Scientist: The target is an inorganic pyrophosphatase from the Patescibacteria group: MEIKIFIEIPKGSRQKYELNEETGQIELDRTIYGPVYFPFEYGYIKNTLADDGDPLDALILTNEATFPGCTVLARIIGMLVMEDESGIDNKILAVPVSKINPAYSHINDISDLTDYEKNLIKEFFEVYKRMEPNKWVKVEGFADKERAIKEVEKTKNNYEKI

The starting binder is a nanobody, numbered sequentially rather than by an antibody scheme: QVQLVESGGGLVQAGGSLRLSCAASGRTFSNYSMGWFRQAQGKEREFVATILSDNGRTYYTNSVKGRFTISRDDATNTVYLQMNSLKPEDTAIYYCAAGRGKRLRSAYKPRFYDYWGQGTQVTVSS

In silico complex, binder last:
């Protein structure tokens, strides 16, 4: 399944940028309190409504940063299953389509990621809010591509119903 | 089930002030972002102000910045909109809304709010 991901926070950033869809402006939400940096490109899938009332979040697993406001065509490979103090907060995992970047053509599902890559993602999300009062994250694990695709389809359908 | 009831609307002369209240019931709303929207006759419902559940940050549409203040009192399960320096163009039905979304980009759109009040009329005479 191919999806467009709107990047808010590039790899290597402590700055939590956010699109203001009313004005079209990229705004700074906050700087992460801790000395941690997003390990991959981070953003969301437009026109989705997840169970937590926000658009569905996504990561693009590439070593090269883009910029806040970049839209990247990607292939779904799985999902990070997690919750935070506000409930379920799953993240879609994707790679660029081969036309855009062929270096990831061999990655088709979560099982194709290295243990290091999976541990890096897990560690980042478990830690990045630790210095914020009353904030926590629990990572439950990773889900495969088929479960991730169903989550995307569900959230698109939820969005269209409103 | 969250129920929202607005009060405090009415007729006021330009330059005057009103304080709108939105009493929530059925559960605590501390995990909800709370917003105010308004709809003038013949226009679409538009965003006015929000207070986010995540961090308590407040955001306003440009036309009300510096004049309106949103606040919440979790002990009474109530959200307020203090409206100062009112102008005739502020005339509208004002709606309180509650949603689980935590993000700024969600707060501007009616589609991300799960619960809505019935509205209270604000009329500003010149």
């Amino acid at each position: 399944m191919e999806i467009k991901i709107f990047i808010e926070i590039p790899k290597g950033s402590r700055q939590k940028y956010e699109l203001n869809e009313e004005t079209g402006q990229i705004e700074l939400d906050r700087t992460i309190y801790g000395p941690v940096y997003f390990p991959f490109e981070y953003g969301y899938i437009k026109n989705t409504l997840a169970d937590d009332g926000d658009p569905l979040d996504a990561l693009i697993l590439t070593n090269e940063a883009t910029f806040p406001g970049c839209t990247v065509l990607a292939r779904i490979i799985g999902m990070l299953v997690m919750e935070d103090e506000s409930g379920i907060d799953n993240k879609i995992l994707a790679v660029p389509v081969s036309k855009i970047n062929p270096a990831y053509s061999h990655i088709n599902d979560i099982s194709d990621l290295t243990d290091y890559e999976k541990n890096l993602i897990k560690e980042f999300f478990e830690v990045y809010k630790r210095m914020e009062p009353n904030k926590w994250v629990k990572v439950e694990g990773f889900a495969d591509k088929e479960r991730a695709i169903k989550e995307v389809e569900k959230t698109k359908n939820n969005y269209e119903k409103i | 089930q969250v129920q929202l009831v607005e009060s405090g609307g009415g007729l006021v002369q330009a330059g005057g002030s009103l304080r709108l209240s939105c009493a929530a019931s059925g559960r605590t709303f501390s995990n909800y972002s709370m917003g105010w929207f308004r709809q003038a006759q013949g226009k679409e419902r538009e965003f006015v102000a929000t207070i986010l559940s995540d961090n308590g940050r407040t955001y306003y549409t440009n036309s009300v910045k510096g004049r309106f203040t949103i606040s919440r009192d979790d002990a009474t399960n109530t959200v307020y909109l203090q409206m100062n320096s009112l102008k005739p163009e502020d005339t509208a039905i004002y709606y309180c809304a509650a949603g689980r979304g935590k993000r700024l980009r969600s707060a501007y759109k009616p589609r991300f709010y799960d619960y809505w009040g019935q509205g209270t009329q604000v009329t500003v005479s010149s």

Which site are we looking at?

Colleague: A largely acidic surface, including target E8, E18, D29 and D57 on strands and E21, D52, D54 and E85 in loops. Target Y44, L49, P55, Y159 and I162 add nonpolar surface. Structures and outcomes alike are computed rather than measured, with each swap's effect inferred from how a model rates the predicted interface.

Scientist: What does R100→A, in the binder's CDR3, do?

Colleague: The predicted effect is negative. It removes a positive charge, but neither this design nor the starting one is placed reliably on the target, so no contact explains the loss. The start remains the parent, the best design so far on which new swaps are made.

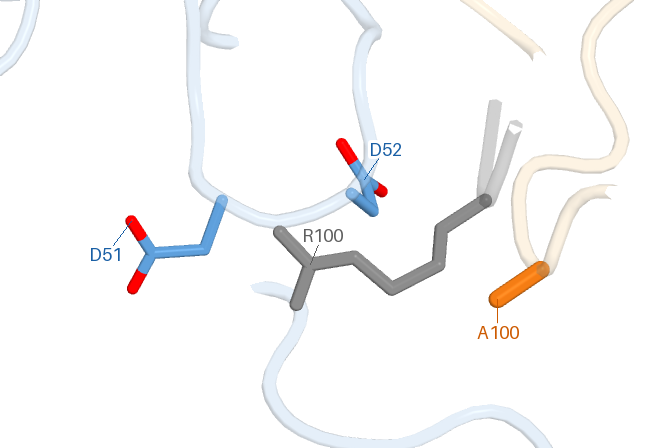
R100→A with target D51 and D52, showing the old side chain in gray, the new one in orange and target residues in blue. In every panel, a dashed line is a polar contact in that particular model; the description keeps to bonds found in a majority of the models.

Scientist: And Y59→N in CDR2, with R100→E and R105→K in CDR3?

Colleague: The calculation disfavors that design. Its placement is also uncertain. An added glutamate may suit an acidic target poorly, but the three swaps cannot be separated.

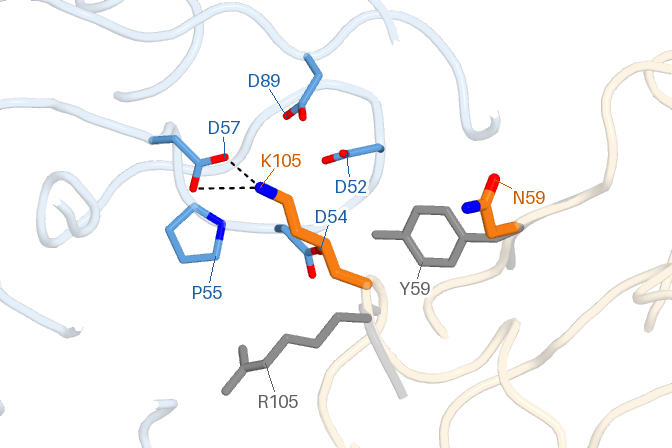
R105→K and Y59→N, with the old binder laid onto the new pose, beside target D52, D54, P55, D57 and D89.

Scientist: What about N55→R in CDR2?

Colleague: That gives a large predicted gain and becomes the parent. The binder now has a defined pose, in which R55 forms a salt bridge with target D29 and lies against target R30 despite their like charges. Arginine's reach and broad charged tip plausibly anchor the loop there.

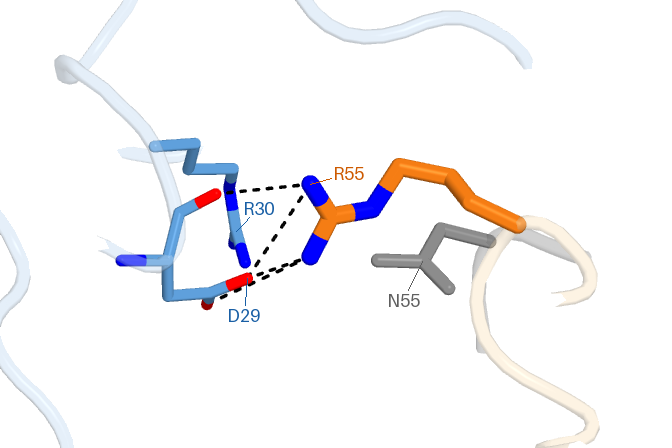
N55→R with target D29 and R30.

Scientist: Suppose R55→K is combined with G101→H in CDR3.

Colleague: The modelled interaction gets weaker, so the parent stays. Lysine keeps the charge but holds neither target D29 nor R30 steadily. Histidine, like the glycine before it, only grazes target D52, G53 and D54. That suggests position 55 needs more than a positive charge, though neither swap is isolated.

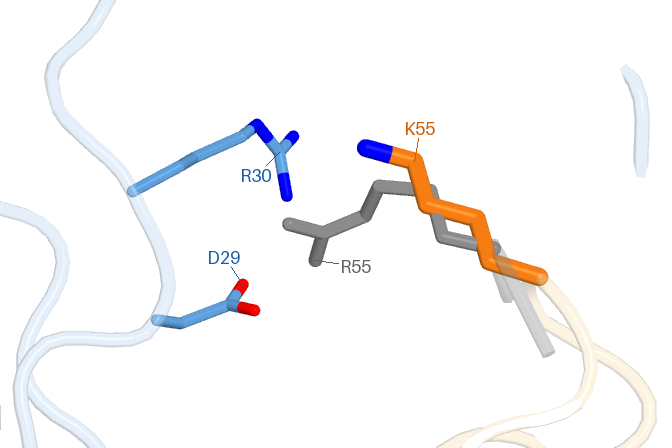
R55→K with target D29 and R30.

Scientist: How does the binder fare with D54→R in CDR2, plus S106→D and Y108→F in CDR3?

Colleague: It takes a large predicted loss and no longer settles into a reliable pose. In the parent, binder D54 pairs with target K135, although it sits near the like-charged target D29. Binder S106 hydrogen-bonds to target D54, while binder Y108 hydrogen-bonds to target N20 and rests against N20, E21 and E22. The swaps could create charge repulsion at two of these spots, and they remove a hydroxyl at the third. Any of that might contribute.

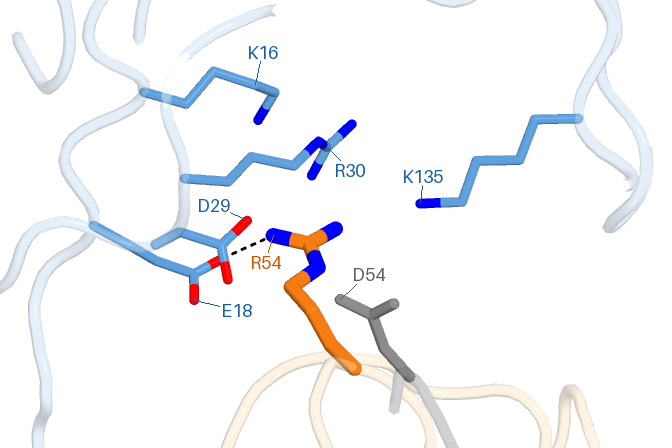
Binder D54→R with target K16, E18, D29, R30 and K135.

Scientist: What happens with R55→Y, R57→Y and S106→R?

Colleague: They are strongly disfavored by the calculation, and the placement again becomes uncertain. The parent's CDR2 arginines both pair with target D29, and R57 also pairs with target E18. Tyrosines cannot make those salt bridges, which is a plausible cause, but replacing the small S106 beside target D54 may matter too.

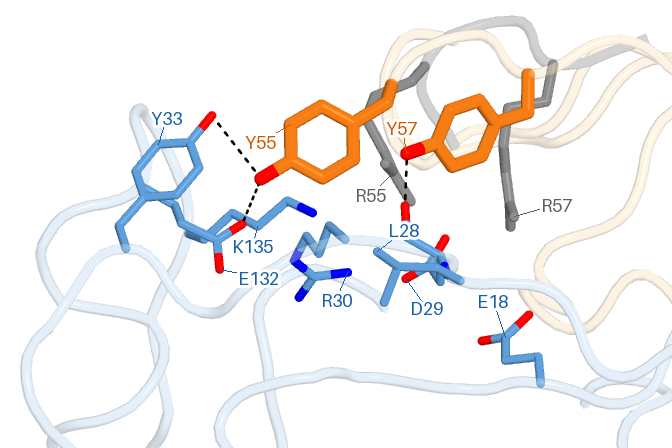
R55→Y and R57→Y with target residues including E18, D29, R30 and K135.

Scientist: And S106→Y alone?

Colleague: The predicted effect is positive, making this the new parent. Serine's hydrogen bond to target D54 gives way to one with the backbone of target T48, and the ring nestles against target L49, D54, P55 and Y159. Elsewhere, binder F112 trades target P55 for I162, and binder R105 loses its salt bridge to target D57. Covering the nonpolar patch may help in this parent, though the neighboring shifts could also contribute.

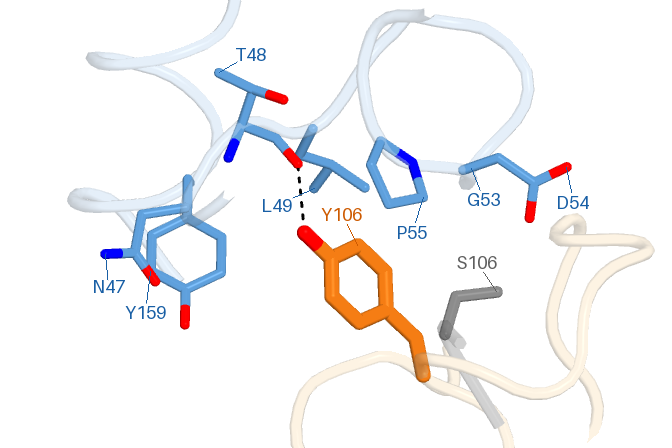
S106→Y with target residues including T48, L49, D54, P55 and Y159.

Scientist: What comes of Y106→W, Y108→S and R111→K, all in CDR3?

Colleague: The modelled interaction gets much weaker. Of tyrosine's partners, W106 keeps only target P55. Binder S108 still touches target E22 but loses the packing and backbone hydrogen bond at E21. Binder K111 lies against target Y159 and I162 without arginine's hydrogen bond to the Y159 backbone. Binder R105 regains target D57, evidently without making up for the rest. No single swap can be blamed.

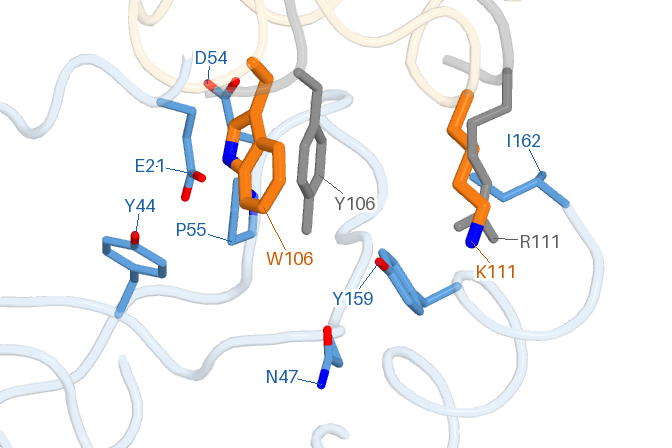
Y106→W and R111→K with target residues including D54, P55, Y159 and I162.

Scientist: What does R111→Y do by itself?

Colleague: It brings a large predicted loss, so R111 stays. Tyrosine keeps contact with target I162 and adds L49, but the hydrogen bond to the Y159 backbone goes. Binder F112 also leaves target Y159 and I162, and binder R100 lets go of the target D51 backbone. New bonds from binder G101 to target D52 and binder R105 to target D57 do not compensate. Arginine may hold this part of CDR3 against the target's C-terminal end.

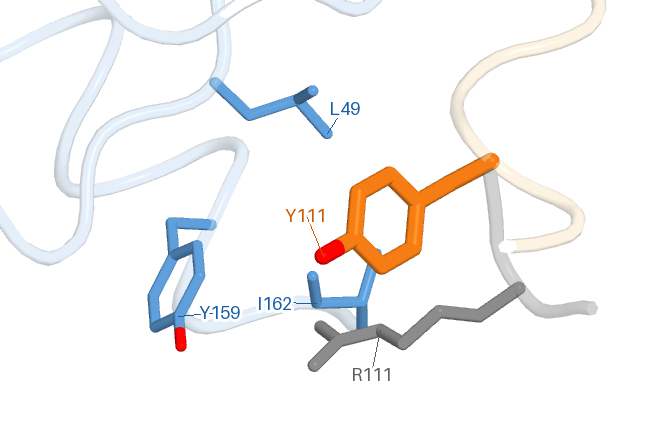
R111→Y with target L49, Y159 and I162.

Scientist: How about Y106→H?

Colleague: The calculation disfavors it. The smaller, more polar ring still meets target D54 and P55, but loses L49, Y159 and the hydrogen bond to T48. Histidine appears to be a poor substitute here, although that does not establish that those contacts are required.

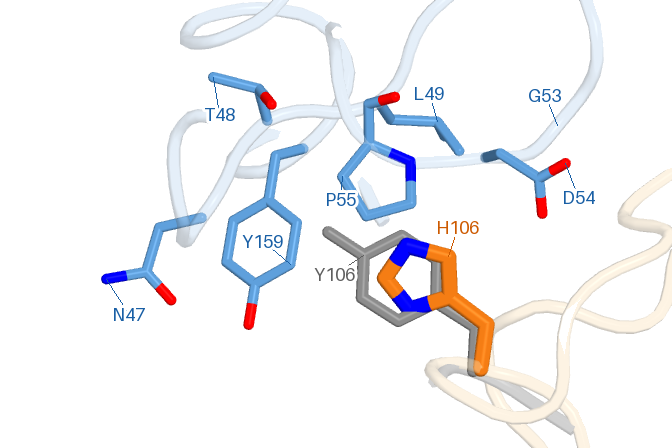
Y106→H with target residues including T48, L49, D54, P55 and Y159.

Scientist: What is the effect of G99→R with R105→Y, both in CDR3?

Colleague: The modelled interaction gets stronger, and both are carried forward. Glycine has no lasting contact, whereas R99 forms a salt bridge with target D54. At binder 105, the salt bridge to target E8 becomes a hydrogen bond plus packing; contact with target Y44 and P55 remains, while that with E21 goes. Binder R103 now pairs with target E8, and binder G101 bonds backbone to backbone with target D52, though binder F47 leaves target E22. The loop's charges may be better distributed, but the credit belongs to the pair.

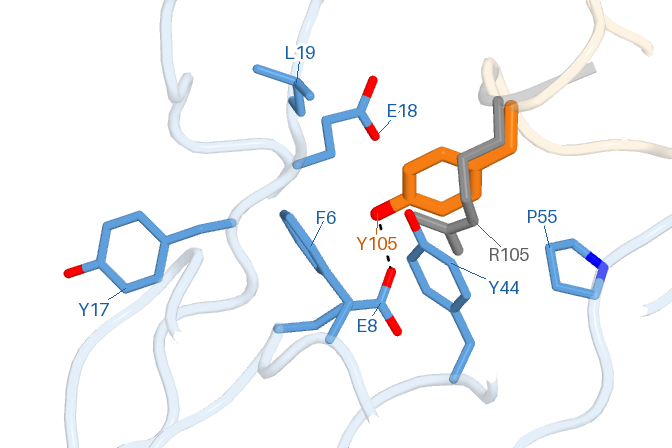
R105→Y with target residues including E8, E18, Y44 and P55.

Scientist: And Y106→G on that parent?

Colleague: The predicted effect is about neutral, and the parent keeps tyrosine. Glycine gives up target T48, L49, P55 and Y159, merely brushing E21. Binder R99 loses its salt bridge, while binder Y59 gains a hydrogen bond to target E18. The contacts do not explain why so much can go at so little cost. They caution against treating the ring at 106 as essential.

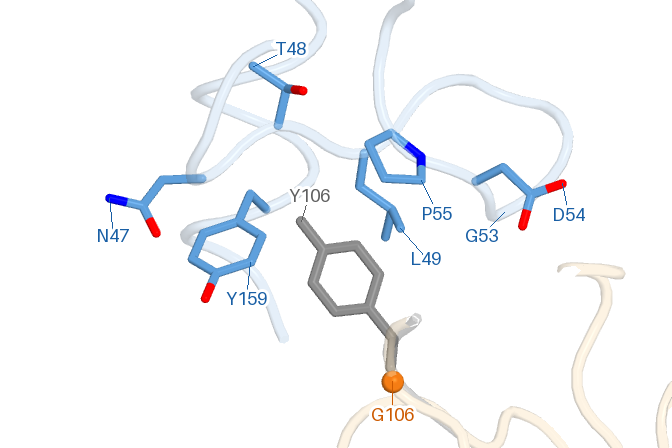
Y106→G with target residues including T48, L49, P55 and Y159.

Scientist: What if R55→N, Y105→R and Y106→S restore those starting residues?

Colleague: The predicted effect is strongly negative. Binder N55 offers target D29 a hydrogen bond in place of a salt bridge and no longer rests on R30. Binder S106 exchanges tyrosine's contacts for a hydrogen bond to target D54. Binder R105 pairs with target E8 and D57, and binder K102 with target E85, but binder R57 and R103 lose their bridges to target E18 and E8, respectively. The earlier single swap makes position 55 a likely contributor, though this design does not isolate it.

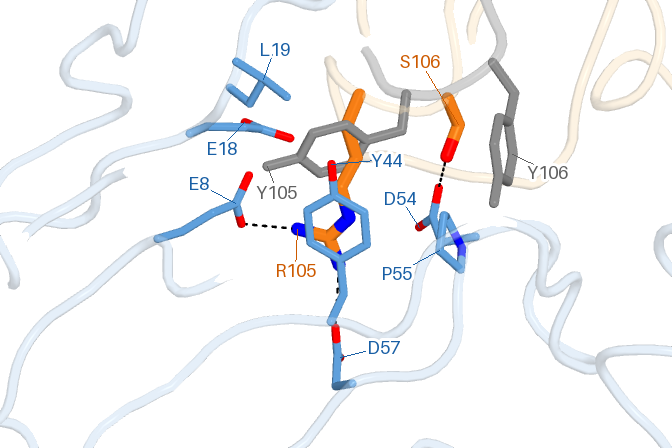
Y105→R and Y106→S with target residues including E8, Y44, D54, P55 and D57.

Scientist: What does R103→K in CDR3 do?

Colleague: The modelled interaction is essentially unchanged, and R103 is retained. Lysine still lies against target D54 and near the like-charged K16, but lacks the salt bridges to target E8 and D57 and the backbone hydrogen bond to target D54. Those bonds seem to add little overall, perhaps because pairing charges also means stripping water from them.

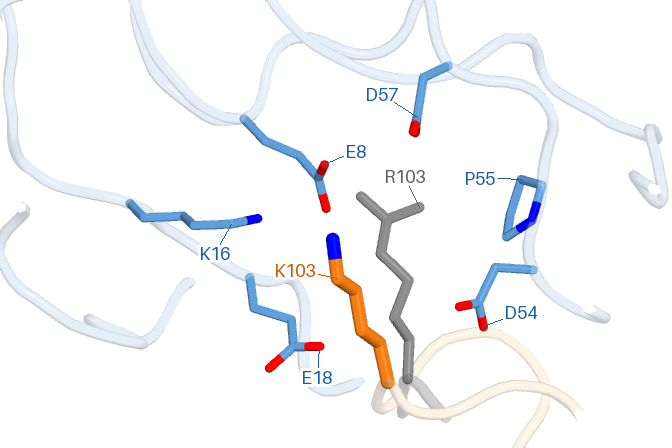
R103→K with target E8, K16, E18, D54, P55 and D57.

Scientist: And L104→V, Y105→H and K109→R together in CDR3?

Colleague: That is a predicted gain, and the design becomes the parent. Valine touches target E18 and N20 just as leucine does. Histidine preserves the hydrogen bond to target E8 and the contacts with Y44 and P55, while its other packing moves from E8 to E18. Binder R109 makes a salt bridge with target E21, where lysine has no stable partner. Binder K102 also gains target E85 and S86, as binder R103 loses target E8. The added charge pairs could explain the gain, but no swap is tested alone.

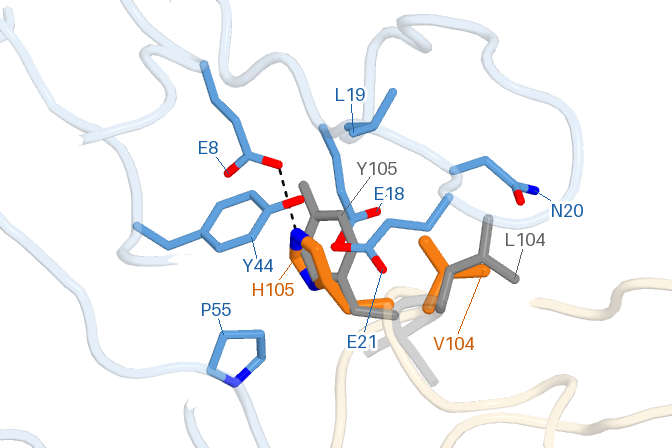
Y105→H and L104→V with target residues including E8, E18, N20, Y44 and P55.

Scientist: Which design is best overall?

Colleague: That one, with a large predicted gain over the start and a confidently modelled interface. It carries N55→R, G99→R, L104→V, R105→H, S106→Y and K109→R: QVQLVESGGGLVQAGGSLRLSCAASGRTFSNYSMGWFRQAQGKEREFVATILSDRGRTYYTNSVKGRFTISRDDATNTVYLQMNSLKPEDTAIYYCAARRGKRVHYAYRPRFYDYWGQGTQVTVSS

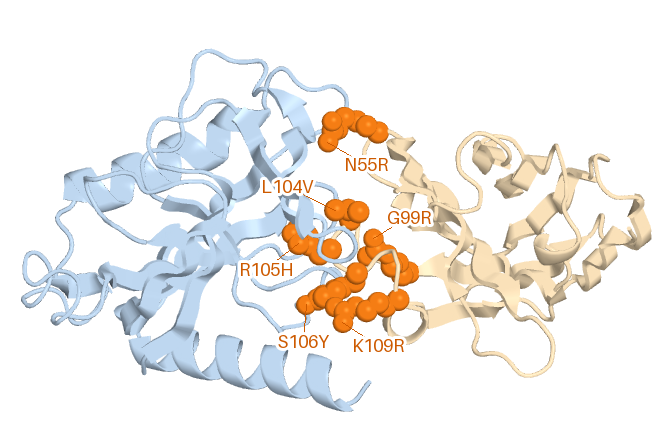
The whole final complex, with the target pale blue, the binder pale orange and side chains that differ from the start as orange spheres.

Scientist: So what does this target want from a binder?

Colleague: The predictions favor positive side chains placed to reach its acidic groups. In CDR2, arginine at 55, facing target D29, has the clearest support, alongside binder R57 at target E18 and D29. In CDR3, R99, K102 and R109 meet target D54, D84/E85 and E21, respectively, though their separate worth is untested. Position 103 accepts arginine or lysine.

Around those charges, the favored designs have an aliphatic residue at binder 104, a hydrogen-bonding ring at 105, tyrosine at 108, and R111 with F112 against the target's C-terminal end. At binder 106, tyrosine is preferred to serine or histidine, yet glycine does about as well in a later parent.

The predictions argue against tyrosine at 111 and asparagine at 55. Less specifically, they disfavor combinations that replace the CDR2 arginines, or that reverse binder D54's charge while adding an acid at 106. An extra salt bridge alone is no assurance of a stronger modelled interaction.